The target is a lipoate–protein ligase from Archaea, or possibly one domain of it. Enzymes of this family attach the cofactor lipoate to proteins.

Target sequence: MLGKSVYKVPDGKLLKISLEFQGEKIISVKITGDFFLYPEEGIEAIEKSLSGKKLDRKLIAGEVSRAVQKNSIELFGISAEGIAEGVLLAGGAAK

The site is mostly strand, and it mixes two surfaces. One is greasy and aromatic, built from F35, F36, L37, Y38 and F76. Around it lie charged residues: the lysines K8, K13, K16 and K30, and the acids D11, D34, E40 and E74. A binder must therefore cover the aromatic patch and answer the charges near it.

The binder is a designed miniprotein of 88 residues.

Starting design: SEEIKIKIKLKGKPYYLYFDRDSDLSSLVEVIKEILNYLAKKVGGNRKELLIILSQILANLRDAGFDEEFIEKISEEIQKFIEEIFSQ

Here is the predicted structure of the unmutated complex.
Amino acid sequence: MLGKSVYKVPDGKLLKISLEFQGEKIISVKITGDFFLYPEEGIEAIEKSLSGKKLDRKLIAGEVSRAVQKNSIELFGISAEGIAEGVLLAGGAAK
Amino acid sequence: SEEIKIKIKLKGKPYYLYFDRDSDLSSLVEVIKEILNYLAKKVGGNRKELLIILSQILANLRDAGFDEEFIEKISEEIQKFIEEIFSQ
Repeated sequence: MLGKSVYKVPDGKLLKISLEFQGEKIISVKITGDFFLYPEEGIEAIEKSLSGKKLDRKLIAGEVSRAVQKNSIELFGISAEGIAEGVLLAGGAAK
Repeated sequence: SEEIKIKIKLKGKPYYLYFDRDSDLSSLVEVIKEILNYLAKKVGGNRKELLIILSQILANLRDAGFDEEFIEKISEEIQKFIEEIFSQ
């Protein structure tokens, strides 16, 4: 199943999620929007960390936080909680 | 959707800014404020350095096809923000 969300985080920044999933299992996530980060490949590391995980807000936020720590990512403009919300919104919008 | 990736550098460290082609003014302004505040407060960037970085960001947005009125509004908002950072 394919779902998309366009979400403005509380401070007005744009976050877009493209989600592929089956049942409650994430297959892939693409994260775009307005943000900044270091190192350059950090967003892909976050995206990869979500593959195979359950569509659950706490689990998704936890996986993003772990990926950020593991890969020494400095991420601004989007947060682990914002990503989790966007993914859930994309899952709920799937048809 | 088309991503715009901008590389800026301060004190030898690069930062990668991602902007969506479909973004509105408020979203872009808020991300730029956040990176400049971080560079000032945590990295130690001064007013001149932040203005140079702003100029680089605006040049990249212009190259990406944003119109001059949109860019000028971003410039105005961010210059005000830089002055606020260094007026404290």

Its second strand ran alongside the target, with backbone hydrogen bonds from Y16 to the target's L37 and from Y18 to the target's F35. Its first helix lay over F36 and F76, while binder acids D20, D22, D24 and E34 paired with target lysines. The structures, and the effect of each substitution, were inferred from a prediction model's own view of the interface; nothing was measured. Each trial changed the working design, meaning the best one so far, and a substitution was kept only if the prediction improved.

## Trial 1: I35K

Position 35 is on the binder's first helix. If I35K were engineered into this binder, the target was predicted to find it a much looser partner, so I35 stayed. The isoleucine had packed against the target's F36. With lysine, the model settled on no pose it could trust, so no new contacts can be read. A likely reason is that a charged side chain is a poor match for an aromatic ring in a greasy patch.

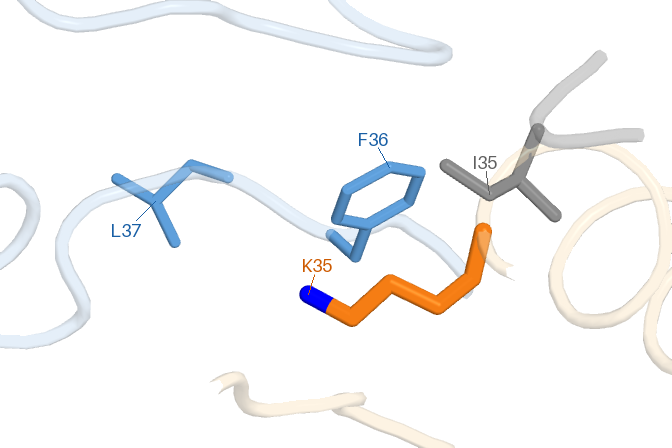
I35K beside the target's F36 and L37, with the old side chain in gray, the new one in orange and the target's residues in blue. Dashes in these pictures mark polar contacts in a single prediction; the text goes by what most predictions agree on, which may be fewer bonds.

## Trial 2: D24L

Position 24 is in the loop leading into the first helix. Summary for D24L: a large predicted setback, and the aspartate was retained. D24 had formed a salt bridge with the target's K8. The variant gave no reliable pose, but leucine carries no charge and cannot replace that salt bridge, which may account for the loss.

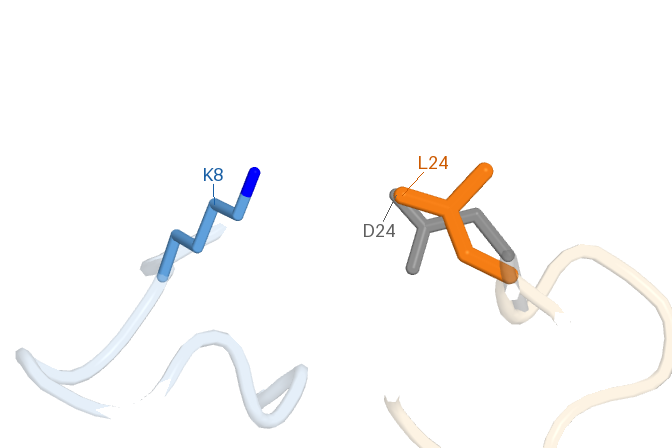
D24L beside the target's K8.

## Trial 3: S27T

S27 sits near the start of the first helix. The reading of S27T was a probable large loss in predicted affinity, and the serine was kept. Its side chain had made hydrogen bonds to the target's D34 and to the backbone of L14. Threonine keeps the hydroxyl but adds a methyl group, which may have been too bulky here. With no dependable pose for the variant, that remains a guess.

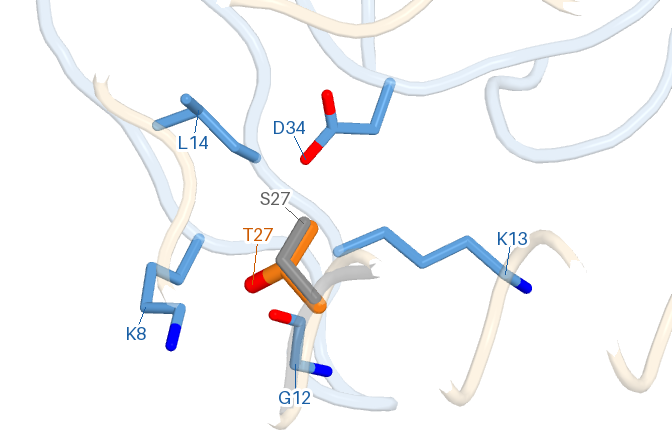
S27T, laid onto the earlier design's pose, near the target's K8, G12, K13, L14 and D34.

## Trial 4: E34D

E34 is on the helix face turned toward the target's K13. It seemed that E34D, when placed in the working design, was inconsequential for predicted binding, so it was not carried forward. Glutamate had formed a salt bridge with K13, packed on K13, F36 and F76, and hydrogen-bonded to the backbone of G77. The shorter aspartate kept the salt bridge but lost the rest. Both residues also sat close to the like-charged D11. The retained negative charge may be what mattered most.

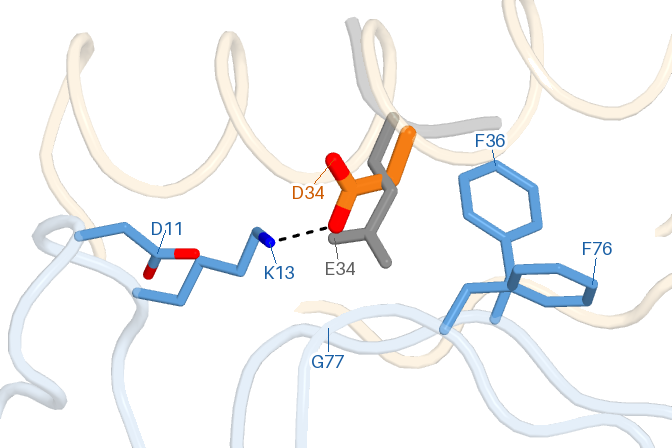
E34D near the target's D11, K13, F36, F76 and G77.

## Trial 5: E34Q

The same position was tried with a neutral side chain. The complex between the target and the E34Q variant was predicted to bind less tightly than the working design, and E34 stayed. Glutamine is nearly the same size as glutamate but has no charge, so it cannot form the salt bridge with the target's K13. That fits the result of the previous trial, though the model gave no trustworthy pose to confirm it.

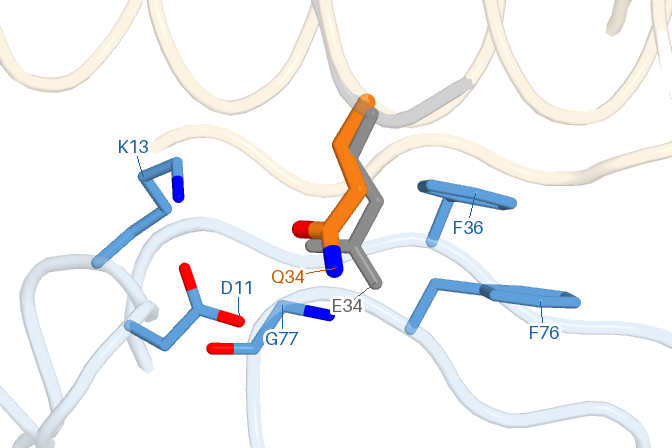
E34Q near the target's D11, K13, F36, F76 and G77.

## Trial 6: Y18H

Position 18 is on the binder's second strand, which pairs with the target. If Y18H were engineered into this binder, the target was predicted to find it a much tighter partner, and H18 entered the working design. Tyrosine had packed on the target's F35 and L37. Histidine kept the backbone pairing with F35 and the packing on it, gave up L37, and gained a hydrogen bond to E40. A smaller, more polar ring may suit this mixed spot better. The surroundings shifted too: the binder's Y15 and Y38 now packed on F36, while the binder's K13 lost its contacts with the target's Y38 and E74.

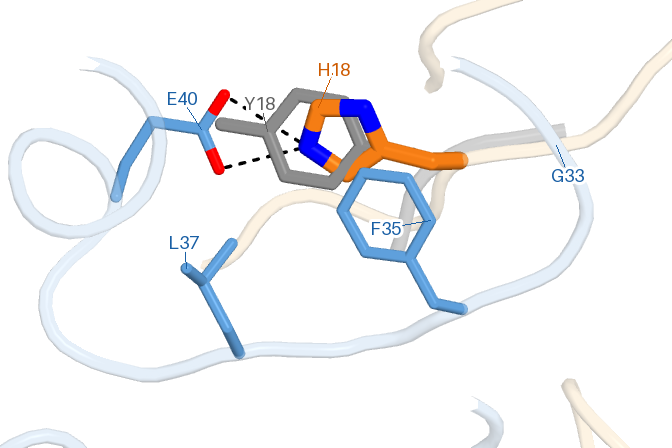
Y18H near the target's G33, F35, L37 and E40.

## Trial 7: K42H

K42 lies further along the first helix. Summary for K42H: a neutral change by prediction, and lysine was kept. K42 had formed a salt bridge with the target's E74, and H42 made no steady contact. In the same model, however, the binder's K13 regained its own salt bridge with E74, which may have made up for the loss.

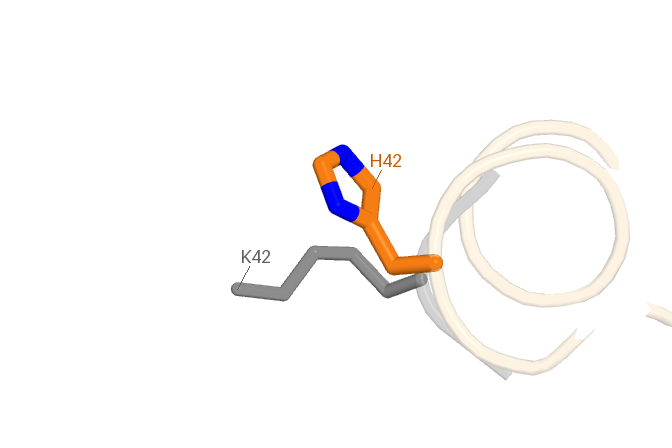
K42H, with the old binder laid onto the new pose and no target residue close enough to be drawn.

## Trial 8: D24I

This trial returned to the loop position facing the target's K8. The reading of D24I was a probable large loss in predicted affinity, and D24 remained. Isoleucine only grazed K8 where aspartate had formed a salt bridge. Like leucine before it, isoleucine is greasy and uncharged, so the missing negative charge is the likeliest common cause.

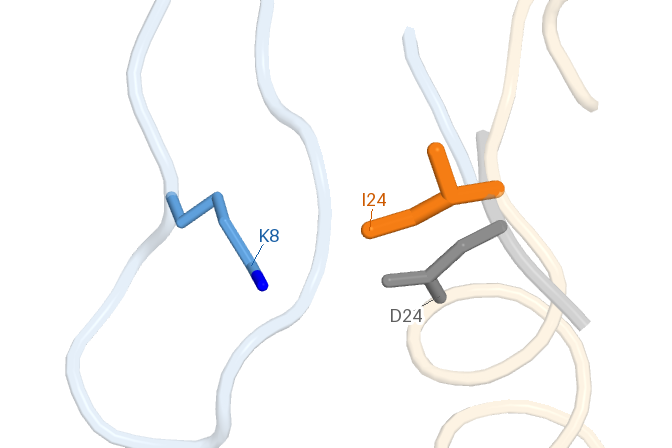
D24I beside the target's K8.

## Trial 9: E30D

E30 is on the first helix, near the target's K13. It seemed that E30D, when placed in the working design, was inconsequential for predicted binding, and glutamate was kept. E30 had made only slight contact with K13, whereas D30 packed against it. Since both side chains are acidic, the local charge was unchanged, which may be why little else changed.

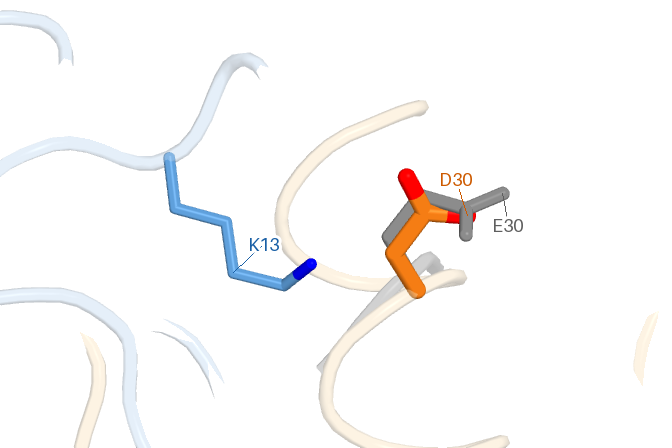
E30D beside the target's K13.

## Trial 10: Y38F

The binder's Y38 is on the first helix, over the aromatic patch. The complex between the target and the Y38F variant was predicted to bind less tightly than the working design, so tyrosine stayed. Y38 had hydrogen-bonded to the target's E74 and packed on F36, Y38, E74 and F76. F38 kept only the packing on F76. Phenylalanine lacks the hydroxyl, so the lost hydrogen bond may have contributed.

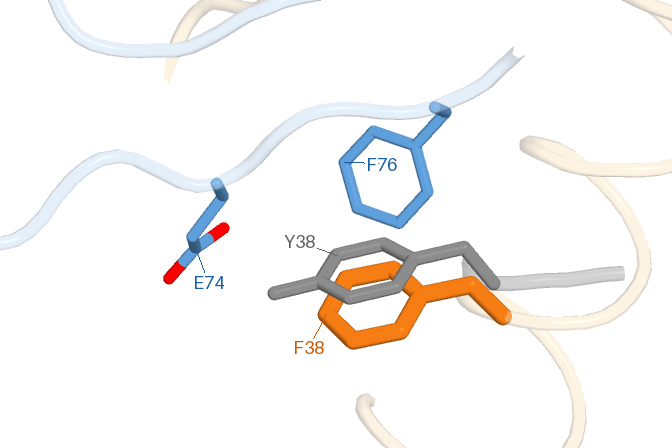
Y38F near the target's E74 and F76, with the old binder laid onto the new pose.

## Trial 11: E34D and Y38F

Two substitutions already seen singly were now made together on the first helix. If E34D and Y38F were engineered into this binder as a pair, the target was predicted to find it a tighter partner, and both were carried forward. D34 kept the salt bridge with the target's K13 and packed on F36 and F76. F38 again lost the hydrogen bond to E74, but this time kept all of tyrosine's packing. The two may depend on each other, since Y38F alone had looked worse in this same background. E34D alone had been tested only in the starting design, so the credit cannot be divided.

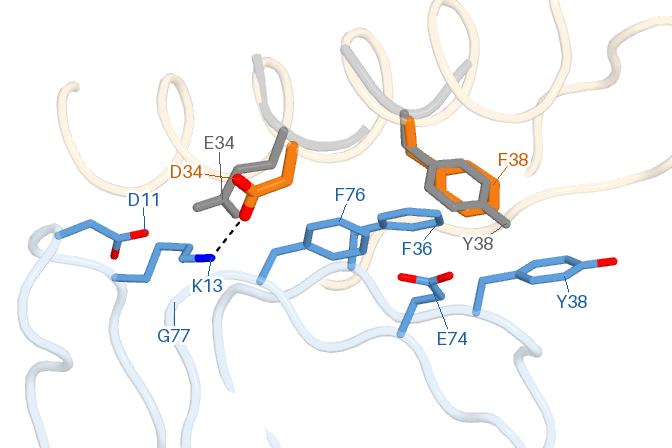
E34D and Y38F near the target's D11, K13, F36, Y38, E74, F76 and G77.

## Trial 12: E3R and I35Q

E3 is on the binder's first strand, and I35 is the helix residue from the first trial. Summary for E3R with I35Q: a large predicted setback, and neither was kept. E3 had packed on the target's T32, and I35 on F36. Neither new side chain was placed with confidence. Arginine reverses the charge near the target's K30, and glutamine puts a polar group against F36. Either could have hurt, and the trial does not separate them.

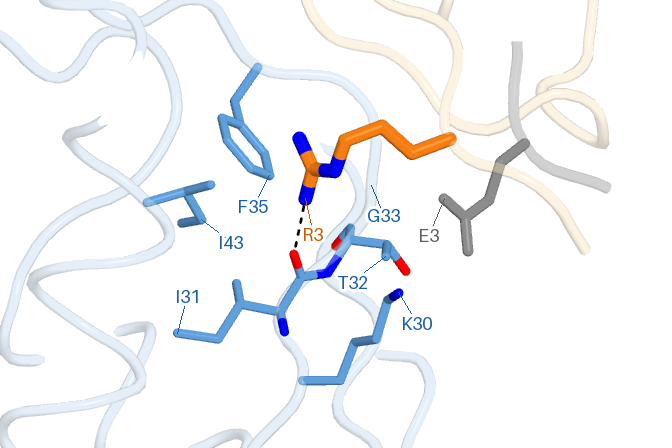
E3R near the target's K30, I31, T32, G33, F35 and I43.

## Trial 13: S27D

The serine at the start of the first helix was tested again. The reading of S27D was a probable loss in predicted affinity, and S27 stayed. Aspartate gained a salt bridge with the target's K8 but lost serine's hydrogen bonds to D34 and to the backbone of L14. It also placed a negative charge close to the target's D34, and that repulsion may have outweighed the new salt bridge.

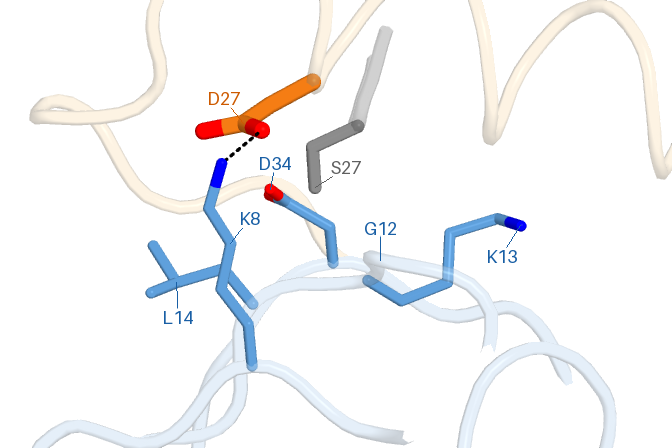
S27D near the target's K8, G12, K13, L14 and D34.

## Trial 14: Y15E and K42G

Y15 is on the second strand, and K42 is on the first helix. It seemed that Y15E and K42G, when placed together in the working design, were strongly unfavorable to predicted binding, and both were dropped. E15 still packed on the target's F36 and Y38, and it hydrogen-bonded to the backbone of E40. G42 lost lysine's salt bridge with E74. Replacing an aromatic ring with an acid beside aromatic residues may have been costly, but the pair was not separated and the contacts alone do not explain so large a loss.

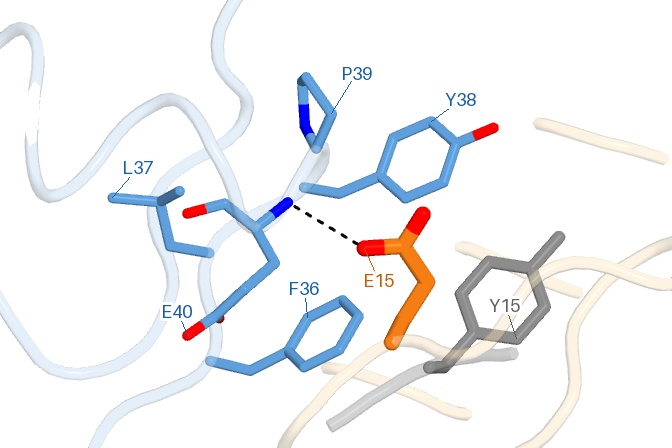
Y15E near the target's F36, L37, Y38, P39 and E40.

## Trial 15: F19L

F19 is on the second strand, next to H18. The complex between the target and the F19L variant was predicted to bind more tightly than the working design, and L19 was carried forward. The contacts at this position do not explain the gain: F19 had a backbone pairing with the target's G33, while L19 only skimmed G33 and D34. Elsewhere, the binder's E3 formed a salt bridge with K30, and its K13 regained contact with the target's Y38 and E74. The hydrogen bond from H18 to E40 disappeared, so that bond was not essential to a good prediction.

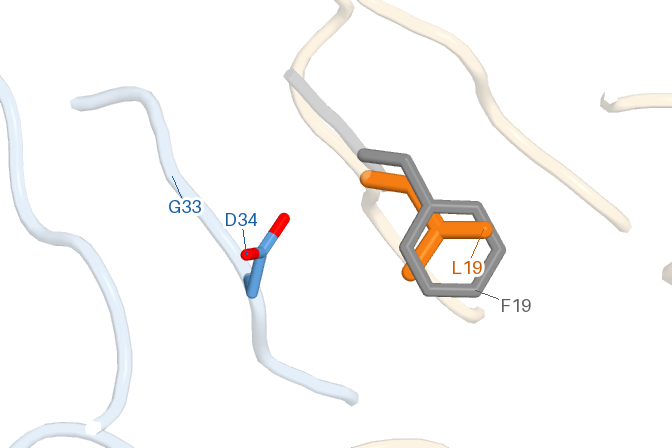
F19L near the target's G33 and D34.

## Trial 16: I35M and A40V

Both positions are on the first helix. If I35M and A40V were engineered into this binder, the target was predicted to find it a looser partner, and neither was kept. M35 still packed on the target's F36, as isoleucine had, and position 40 made no steady contact before or after. The binder's K13 lost its contacts with the target's Y38 and E74, but nothing shows which substitution was responsible.

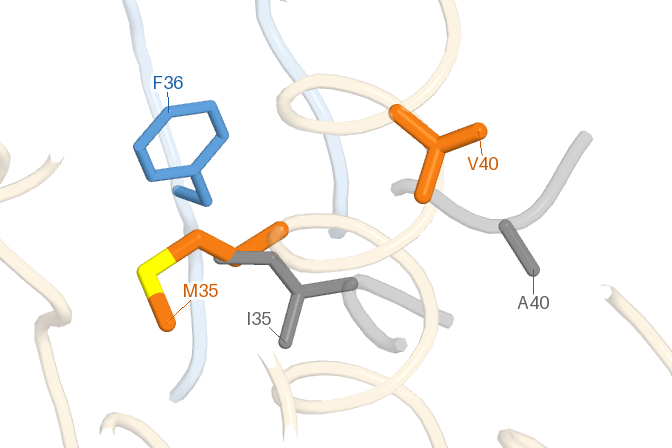
I35M and A40V, with the target's F36 drawn.

## Trial 17: V43F and N60Q

V43 is on the first helix and N60 on the second. Summary for V43F with N60Q: a large predicted setback, and the working design stood. Neither position touched the target steadily before or after, so the contacts do not explain the result. The larger phenylalanine may have disturbed the binder's own packing, but that is only a possibility.

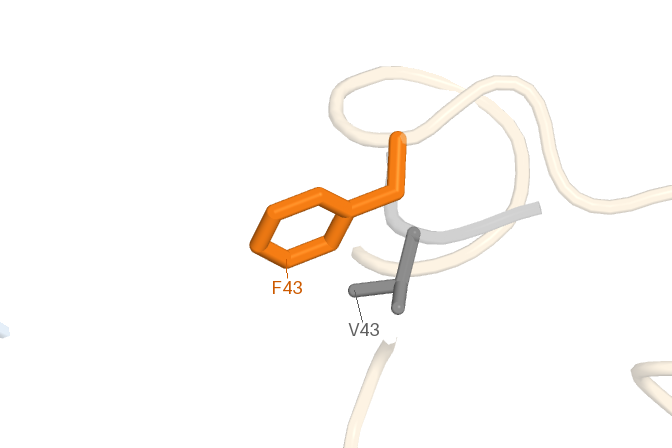
V43F, with no target residue close enough to be drawn.

## The resulting design

The best design overall was the one reached with F19L. It carried four substitutions relative to the start, Y18H, F19L, E34D and Y38F, and was predicted to bind far better than the starting design.

Final design: SEEIKIKIKLKGKPYYLHLDRDSDLSSLVEVIKDILNFLAKKVGGNRKELLIILSQILANLRDAGFDEEFIEKISEEIQKFIEEIFSQ

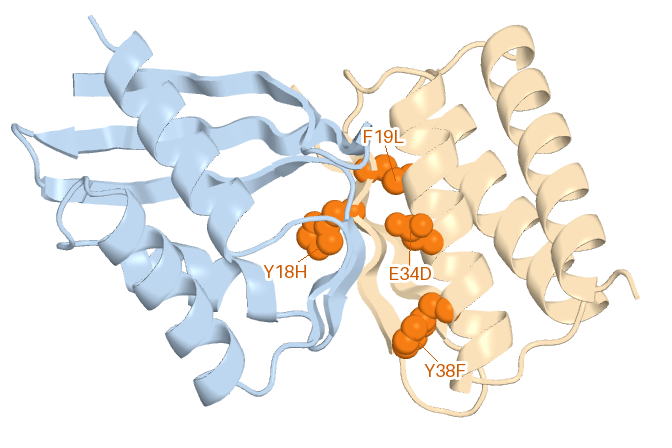
The whole final complex, with the target in pale blue, the binder in pale orange and the side chains that differ from the start as orange spheres.

## What this target wants from a binder

The predictions favor a binder that meets the target's aromatic patch with greasy or aromatic side chains and its lysines with acids. Against F36, position 35 favors isoleucine: lysine did badly alone, and glutamine and methionine did badly in company with other changes. Position 38 favors an aromatic ring, with phenylalanine preferred only alongside D34. Y15 is best left alone, though its one replacement was tested together with another change.

Opposite K8, position 24 favors aspartate, as both greasy replacements fared much worse. Opposite K13, position 34 favors an acid: glutamate and aspartate were close in the starting design, while neutral glutamine was worse. Position 30 tolerated either acid. Position 27 favors the small, uncharged serine over bulkier threonine or charged aspartate.

On the pairing strand, histidine is favored over tyrosine at 18 and leucine over phenylalanine at 19, the latter for reasons the contacts do not show. What to avoid, on these predictions, is a charge against F36, a greasy residue facing K8, or an acid close to the target's D34. Changes away from the interface also deserve caution, since one such pair was predicted to be costly without touching the target.